Editing an antibody Fv against a bacterial carrier domain-containing protein

The target was a bacterial carrier domain-containing protein, possibly one domain of it, and the site was a largely helical surface bordered by loops. Every structure and outcome here was computed, and none was measured at the bench.

Target sequence: MEELLTKVRTAFQSAFSIDPQTVTIDTVPSDVPAWDSMGHVTLASSLEQAFGLTFDVDDLMAMEDVKSICRVVQSKLGQVQRA

Starting Fv: VH: EVQLVESGGGLIQPGGSLRLSCVVSGFTISSSNMSWIRQAPGKGLEWVSVITRSGKIYYADSVKGRFTISRDSSQNTLYLQMNSLRAEDTAVYYCARSYGTSIAWGQGTLVTVSS VL: DIQMTQSPSPLSASVGDRVTITCQASQDIGFFLNWYQQKPGKAPKLLIHDASSLEAGVPSRFSGSGSGTDFTFTISSLQPEDIATYYCQQDLINRWTFGGGTKVEIK

Predicted complex (target, then binder):
Amino acid sequence: MEELLTKVRTAFQSAFSIDPQTVTIDTVPSDVPAWDSMGHVTLASSLEQAFGLTFDVDDLMAMEDVKSICRVVQSKLGQVQRA
Amino acid sequence: EVQLVESGGGLIQPGGSLRLSCVVSGFTISSSNMSWIRQAPGKGLEWVSVITRSGKIYYADSVKGRFTISRDSSQNTLYLQMNSLRAEDTAVYYCARSYGTSIAWGQGTLVTVSS
Amino acid sequence: DIQMTQSPSPLSASVGDRVTITCQASQDIGFFLNWYQQKPGKAPKLLIHDASSLEAGVPSRFSGSGSGTDFTFTISSLQPEDIATYYCQQDLINRWTFGGGTKVEIK
Repeated sequence: MEELLTKVRTAFQSAFSIDPQTVTIDTVPSDVPAWDSMGHVTLASSLEQAFGLTFDVDDLMAMEDVKSICRVVQSKLGQVQRA
Repeated sequence: EVQLVESGGGLIQPGGSLRLSCVVSGFTISSSNMSWIRQAPGKGLEWVSVITRSGKIYYADSVKGRFTISRDSSQNTLYLQMNSLRAEDTAVYYCARSYGTSIAWGQGTLVTVSS
Repeated sequence: DIQMTQSPSPLSASVGDRVTITCQASQDIGFFLNWYQQKPGKAPKLLIHDASSLEAGVPSRFSGSGSGTDFTFTISSLQPEDIATYYCQQDLINRWTFGGGTKVEIK
């Protein structure tokens, strides 16, 4: 959990230039002013680089908050291992 | 302020049909993942179905082909159409909203399938 | 499916006792595990989300820990109002699964 959240926090810092410690599992887009439509695309790119993943449209739509981002990442990493 | 109210439960014979409703308030139904969970008398919790915010739908194997989940955003209501009911479908049916880390449940509605 | 194995069930304890309930997932679910309290005739109430995060308004005597496949729920000092059945639940995937429940009773 901490390892996964640490990388997510790094992606937020890279995308939005914010203090990564302010990003928690409870964080929603309204907590992060830069997290708008364009910011979402930037954040998704940062997450892809941090985890070595590629997100499709369904993944991007599912990333509604920090918890959902963690869920998408965990599932995608699990699919690579299972597939 | 978030409220979920289930209705439509009752006594039905095996092979019959019922439609459950879950009227929500305090949020727009399409903004959240919406689920049905059931609990047979004296038993544990069993997930039944979900419709995600994006509209993806999943079912438990035990109900697939017999139950249909849907939502109506204009009425802020979640539905569960239950067909070909069996005795083992007897349970309290709960609707639940999942949003971020928050999960809120309704009070449940009892479905009894008996001869 | 991800199976959730919960123990003990049932559990009897005295007021003031430390109560520990465990939950084991059949595969790695990270931190995607929730704990619920259910009293007779009521809907389940979310107490702990994501293994260890306490819901607002939940007393601090409740706690959770663990990750991966092994999770622990603790009531540090059992109170009379804590008589209930407790469930763990994974929400890593949309097909939620629940533990079998632990009914906590006062001796």

Binder residues carry H: (heavy chain) or L: (light chain), and target residues have no prefix. Numbering is sequential along each chain.

In the starting model, L:F31 and L:F32 of CDR-L1 covered a patch formed by M1, I25, K67, C70, R71 and Q74. L:D50 paired with K67, and L:D91 with both K67 and R71. In CDR-H2, H:R53 and H:K56 formed salt bridges with E64 and D58, respectively. Each step was compared with the parent sequence, meaning the best design up to that point.

Step 1. H:K56L with L:F31I — predicted effect: unfavorable for binding. In the parent, H:K56 had paired with D58, and the L:F31 ring had rested on M1, I25 and C70. The variant could not be placed reliably. Loss of the charge, the ring or both may have been responsible.

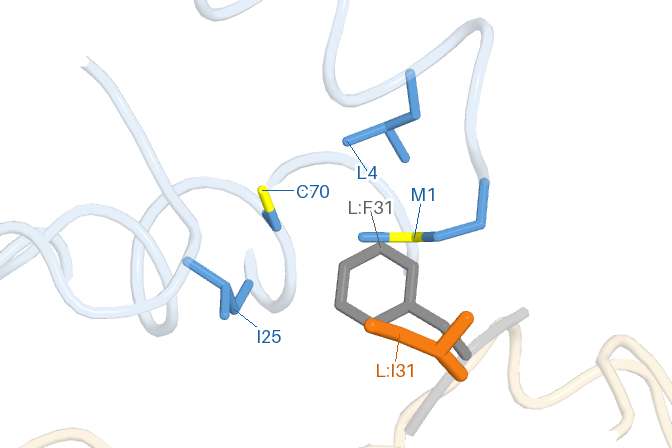
L:F31I near target M1, I25 and C70, with the old side chain gray, the new one orange and target residues blue. In every panel, a dashed line is a polar contact in that particular model; the text counts only contacts that most of the models share.

Step 2. H:K56N with L:G30Q was predicted, relative to the parent sequence, to be highly detrimental to binding. Asparagine could not supply the charge facing D58, and glutamine added bulk where a CDR-L1 glycine had only grazed Q74. No dependable pose emerged, and the two effects could not be separated.

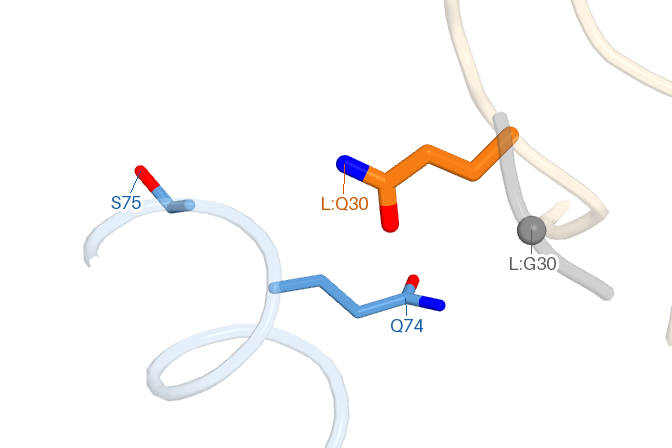
L:G30Q beside target Q74 and S75.

Step 3. L:H49F vs. the parent sequence: weaker predicted binding. This framework histidine had hydrogen-bonded to D26. The variant's placement was uncertain, but a phenyl ring cannot make that bond and plausibly suited the carboxylate less well.

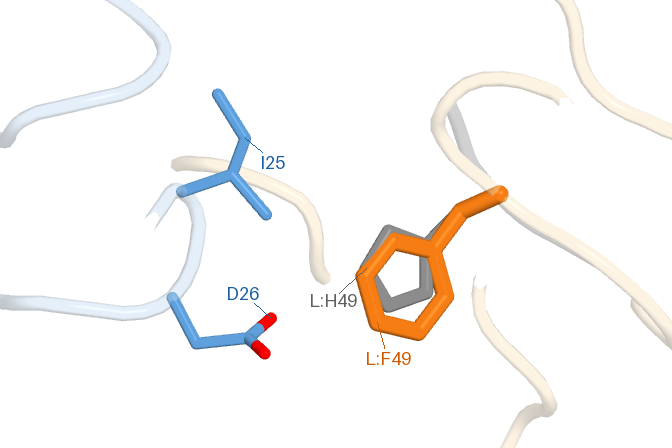
L:H49F laid onto the parent's pose, with target I25 and D26.

Step 4. For L:D28N, the computed outcome for target engagement was essentially no change. Aspartate and asparagine both just brushed Q74, suggesting that charge at this CDR-L1 position mattered little in this pose. The starting design remained the parent.

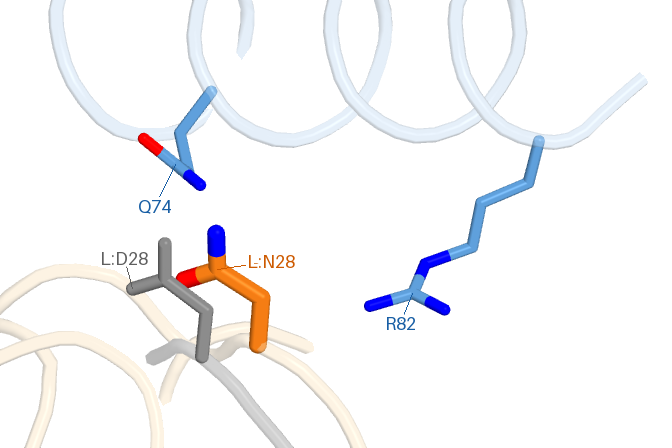
L:D28N with target Q74 and R82.

Step 5. The H:T101N variant was expected to bind more tightly than the parent sequence, and replaced it. The CDR-H3 threonine had lain against I25 and K67 and hydrogen-bonded to D26, whereas asparagine only skimmed K67 and R71. The pose shifted: H:T52 gained a hydrogen bond to D58, H:R53 settled against M61, and H:S54 met V57. Meanwhile H:K56 lost its hold on D58, and H:R53 its packing against E64. The gain probably came from this repositioning, since the asparagine itself touched so little.

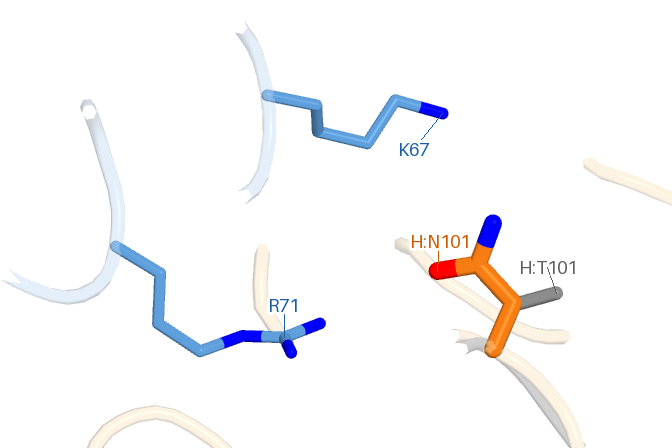
H:T101N near target K67 and R71, with the old binder laid onto the new pose.

Step 6. L:D28G with L:L92P — predicted effect: strongly unfavorable for binding. In the shifted pose, L:D28 had hydrogen-bonded to Q74, and L:L92 of CDR-L3 had covered Q74 and S75. Glycine and proline kept only glancing contact, and the backbone hydrogen bond between L:D91 and R71 disappeared. New contacts, including L:I93 against V72, apparently did not compensate. Proline may have distorted the loop, although its effect was not isolated.

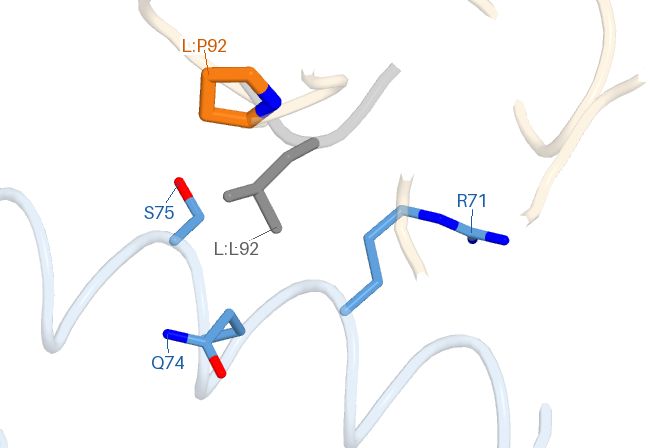
L:L92P with target R71, Q74 and S75.

Step 7. L:D28Y with L:D91G was modelled as detrimental to binding relative to the parent sequence. Tyrosine traded hydrogen bonding to Q74 for packing against it and bonded to the M1 backbone. Glycine gave up both the salt bridge and the backbone hydrogen bond between L:D91 and R71. Although H:N101 picked up a bond to R71, the lost charge pair seemed the likelier cause.

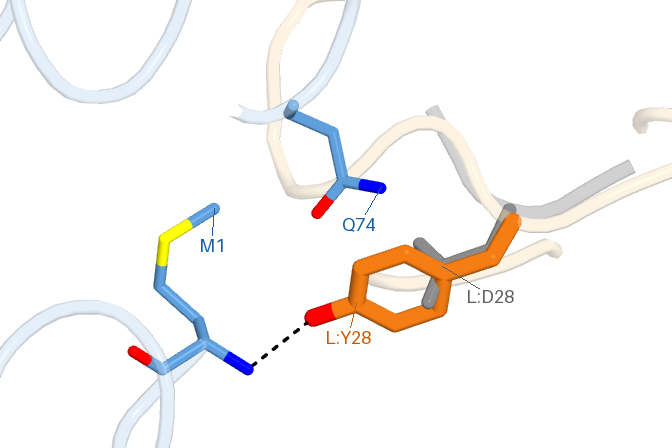
L:D28Y beside target M1 and Q74.

Step 8. L:F32A vs. the parent sequence: much weaker in the prediction. The ring had lain against C70 and R71, and without it no trustworthy pose was found. A methyl group was presumably too small to cover that stretch of helix.

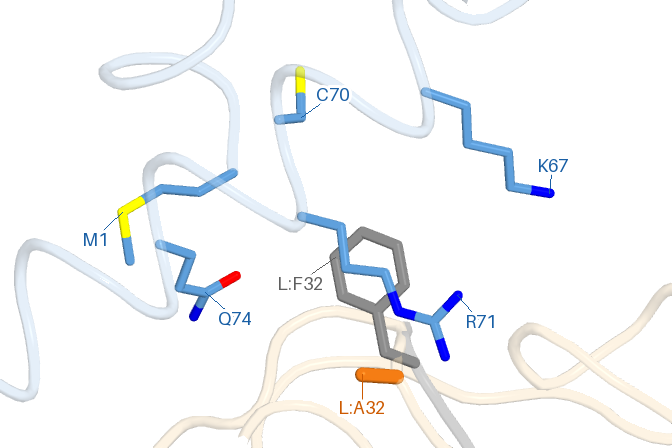
L:F32A with target M1, K67, C70, R71 and Q74.

Step 9. For L:G30R, the computed outcome for target engagement was a large loss. Glycine had made slight contact with M1 and Q74, and the variant had no well-defined pose. A long cation near K67 and R71 could have brought crowding and repulsion. A need for glycine's small size or backbone freedom would also fit step 2.

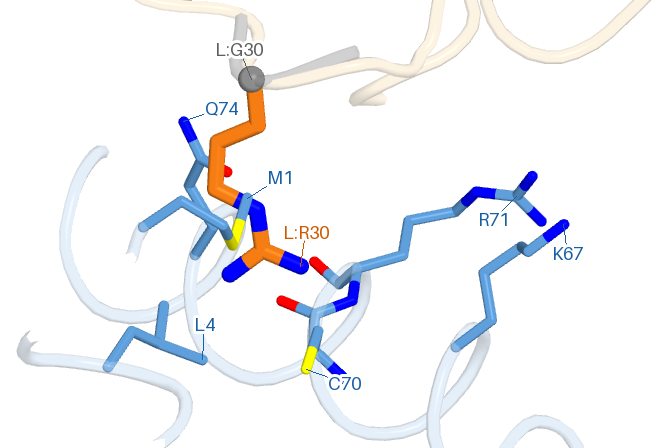
L:G30R laid onto the parent's pose, with target M1, K67, C70, R71 and Q74.

Step 10. The L:L92N variant was expected to bind far more weakly than the parent sequence. Leucine had nestled against Q74 and S75, while the similarly sized but polar asparagine left the pose unresolved. Together with step 6, this suggested that leucine's nonpolar bulk mattered even against polar neighbors.

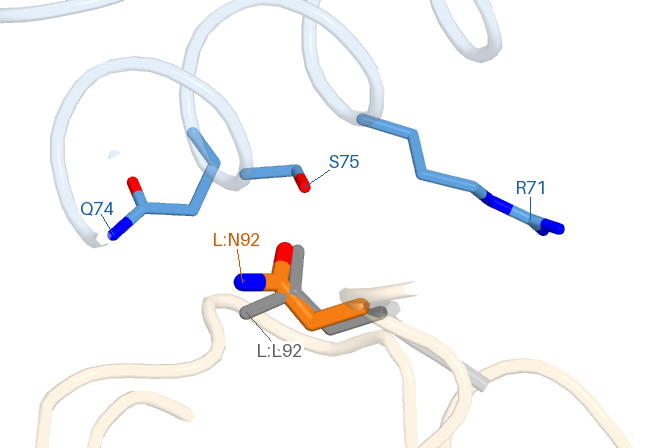
L:L92N near target R71, Q74 and S75.

Step 11. H:R53K with L:I29M — predicted effect: roughly neutral for binding. Lysine preserved the contact with M61 and the salt bridge to E64, while methionine, like isoleucine, scarcely reached Q74. Some surrounding contacts changed, but both edits appeared conservative. Neither was kept.

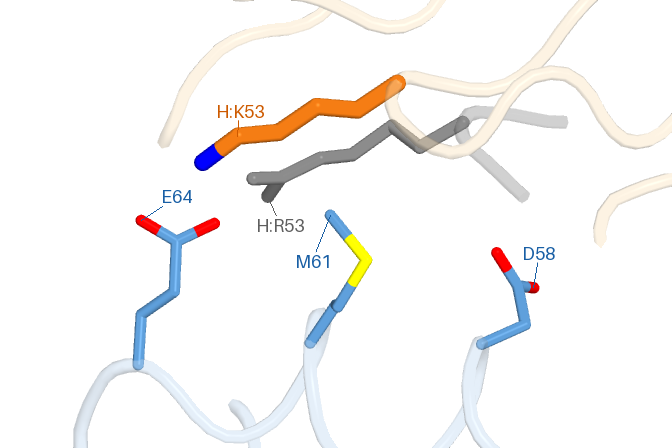
H:R53K with target D58, M61 and E64.

Step 12. H:R53G was predicted to be about neutral for binding relative to the parent sequence, and was not adopted. Glycine lost the M61 packing and the E64 salt bridge, and H:S54 left V57, while H:N101 gained a hydrogen bond to R71. The contacts did not readily explain this tolerance; the salt bridge may have contributed little overall.

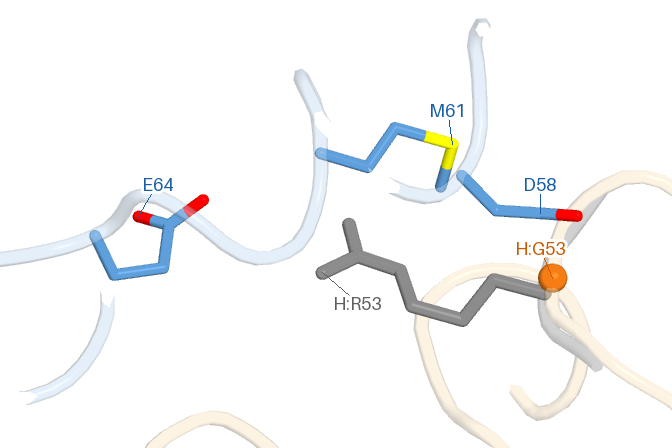
H:R53G near target D58, M61 and E64.

Step 13. L:I93N with L:N94S vs. the parent sequence: far weaker predicted binding. In CDR-L3, L:I93 had leaned on S75, whereas L:N94 had no persistent partner on the target. The variant gave no reliable pose. Lost nonpolar packing was a plausible cause, though either edit could have altered the loop.

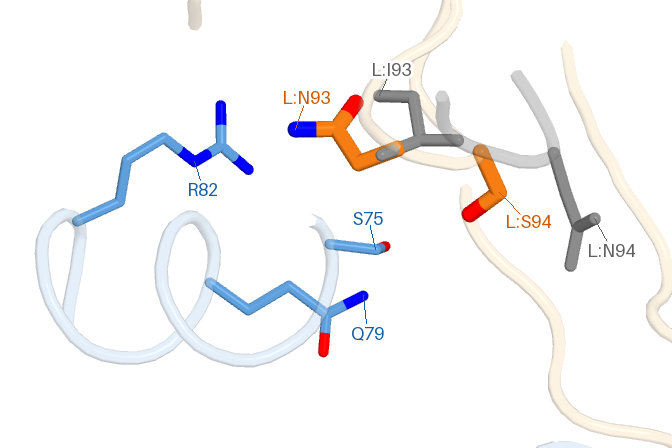
L:I93N and L:N94S with target S75, Q79 and R82.

Step 14. For H:T52R with L:S53K, the computed outcome for target engagement was a large improvement, and both edits entered the parent sequence. Arginine kept the packing against D58 and replaced threonine's hydrogen bond with a salt bridge. H:S54 lost its V57 contact and its backbone bond with D58, but it and H:K56 now pressed against D58, and H:N101 bonded to K67. Neither serine nor lysine at the CDR-L2 position held a steady contact. Charge pairing at D58 was therefore the likelier explanation, though neither edit was tested alone.

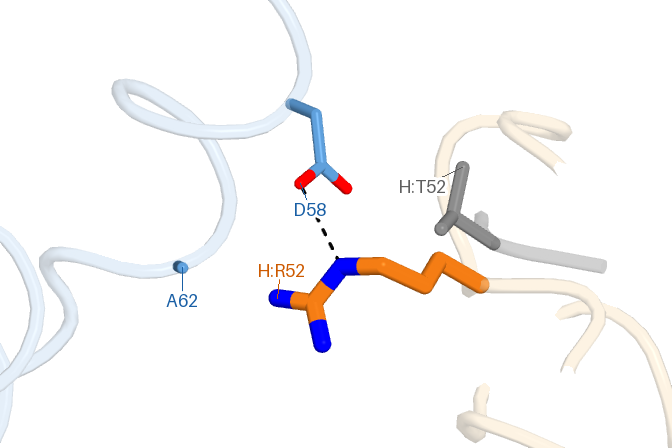
H:T52R beside target D58 and A62.

Step 15. The H:Y58T variant was expected to bind more weakly than the parent sequence. The CDR-H2 tyrosine had only grazed D58, and threonine made no lasting contact. However, H:R52 lost its grip on D58, and H:K56 switched its salt bridge from target D56 to D58. The ring may have helped by positioning its neighbors.

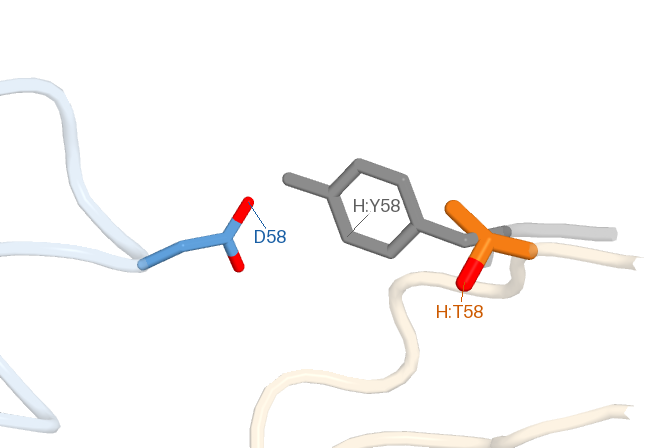
H:Y58T near target D58.

Step 16. H:G100Q — predicted effect: about neutral for binding. In this pose neither residue at the CDR-H3 position engaged the target consistently, which probably explained the tolerance. The edit was not carried forward.

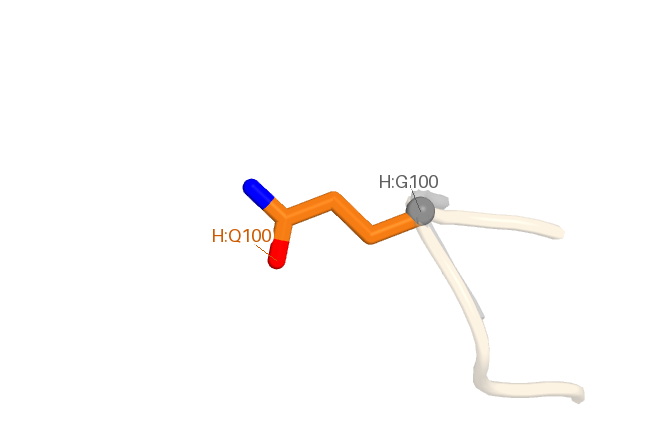
H:G100Q, with no target residue close enough to be drawn.

The best design was that of step 14, carrying H:T52R, H:T101N and L:S53K. It was predicted to be far better than the start, and its interface was modelled with confidence.

Final Fv: VH: EVQLVESGGGLIQPGGSLRLSCVVSGFTISSSNMSWIRQAPGKGLEWVSVIRRSGKIYYADSVKGRFTISRDSSQNTLYLQMNSLRAEDTAVYYCARSYGNSIAWGQGTLVTVSS VL: DIQMTQSPSPLSASVGDRVTITCQASQDIGFFLNWYQQKPGKAPKLLIHDASKLEAGVPSRFSGSGSGTDFTFTISSLQPEDIATYYCQQDLINRWTFGGGTKVEIK

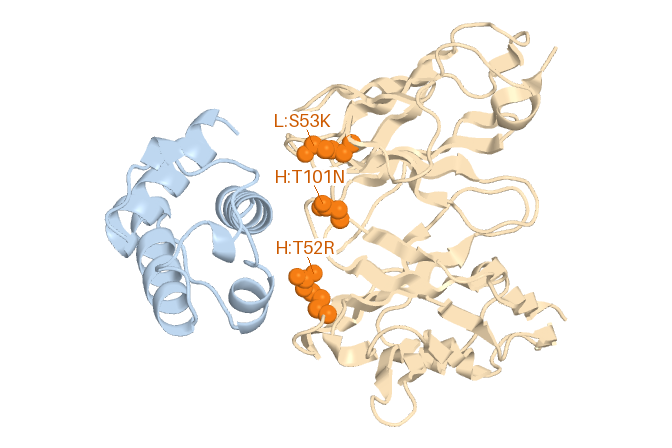
The final complex, with the target pale blue, the binder pale orange and side chains that differ from the start as orange spheres.

Overall, the predictions favored a binder that matched both charged regions of the site. On the acidic side, they favored cations at H:R52, facing target D58, and H:K56, facing target D56, apparently supported by the H:Y58 ring. On the basic side, the best design kept carboxylates at L:D50 for K67 and L:D91 for R71, with the H:N101 amide also bonding to K67. Packing came from aromatic rings at L:F31 and L:F32, over M1, I25, K67 and R71, and from aliphatic side chains at L:L92 and L:I93, around Q74 and S75. Among these packing residues, single edits supported L:F32 and L:L92 most directly.

The predictions disfavored shrinking those rings, making the CDR-L3 packing residues polar, adding bulk at L:G30, placing phenylalanine at L:H49 and, on evidence from paired edits, introducing proline at L:L92 or removing the L:D91 charge. H:R53 and H:G100 tolerated the replacements tried.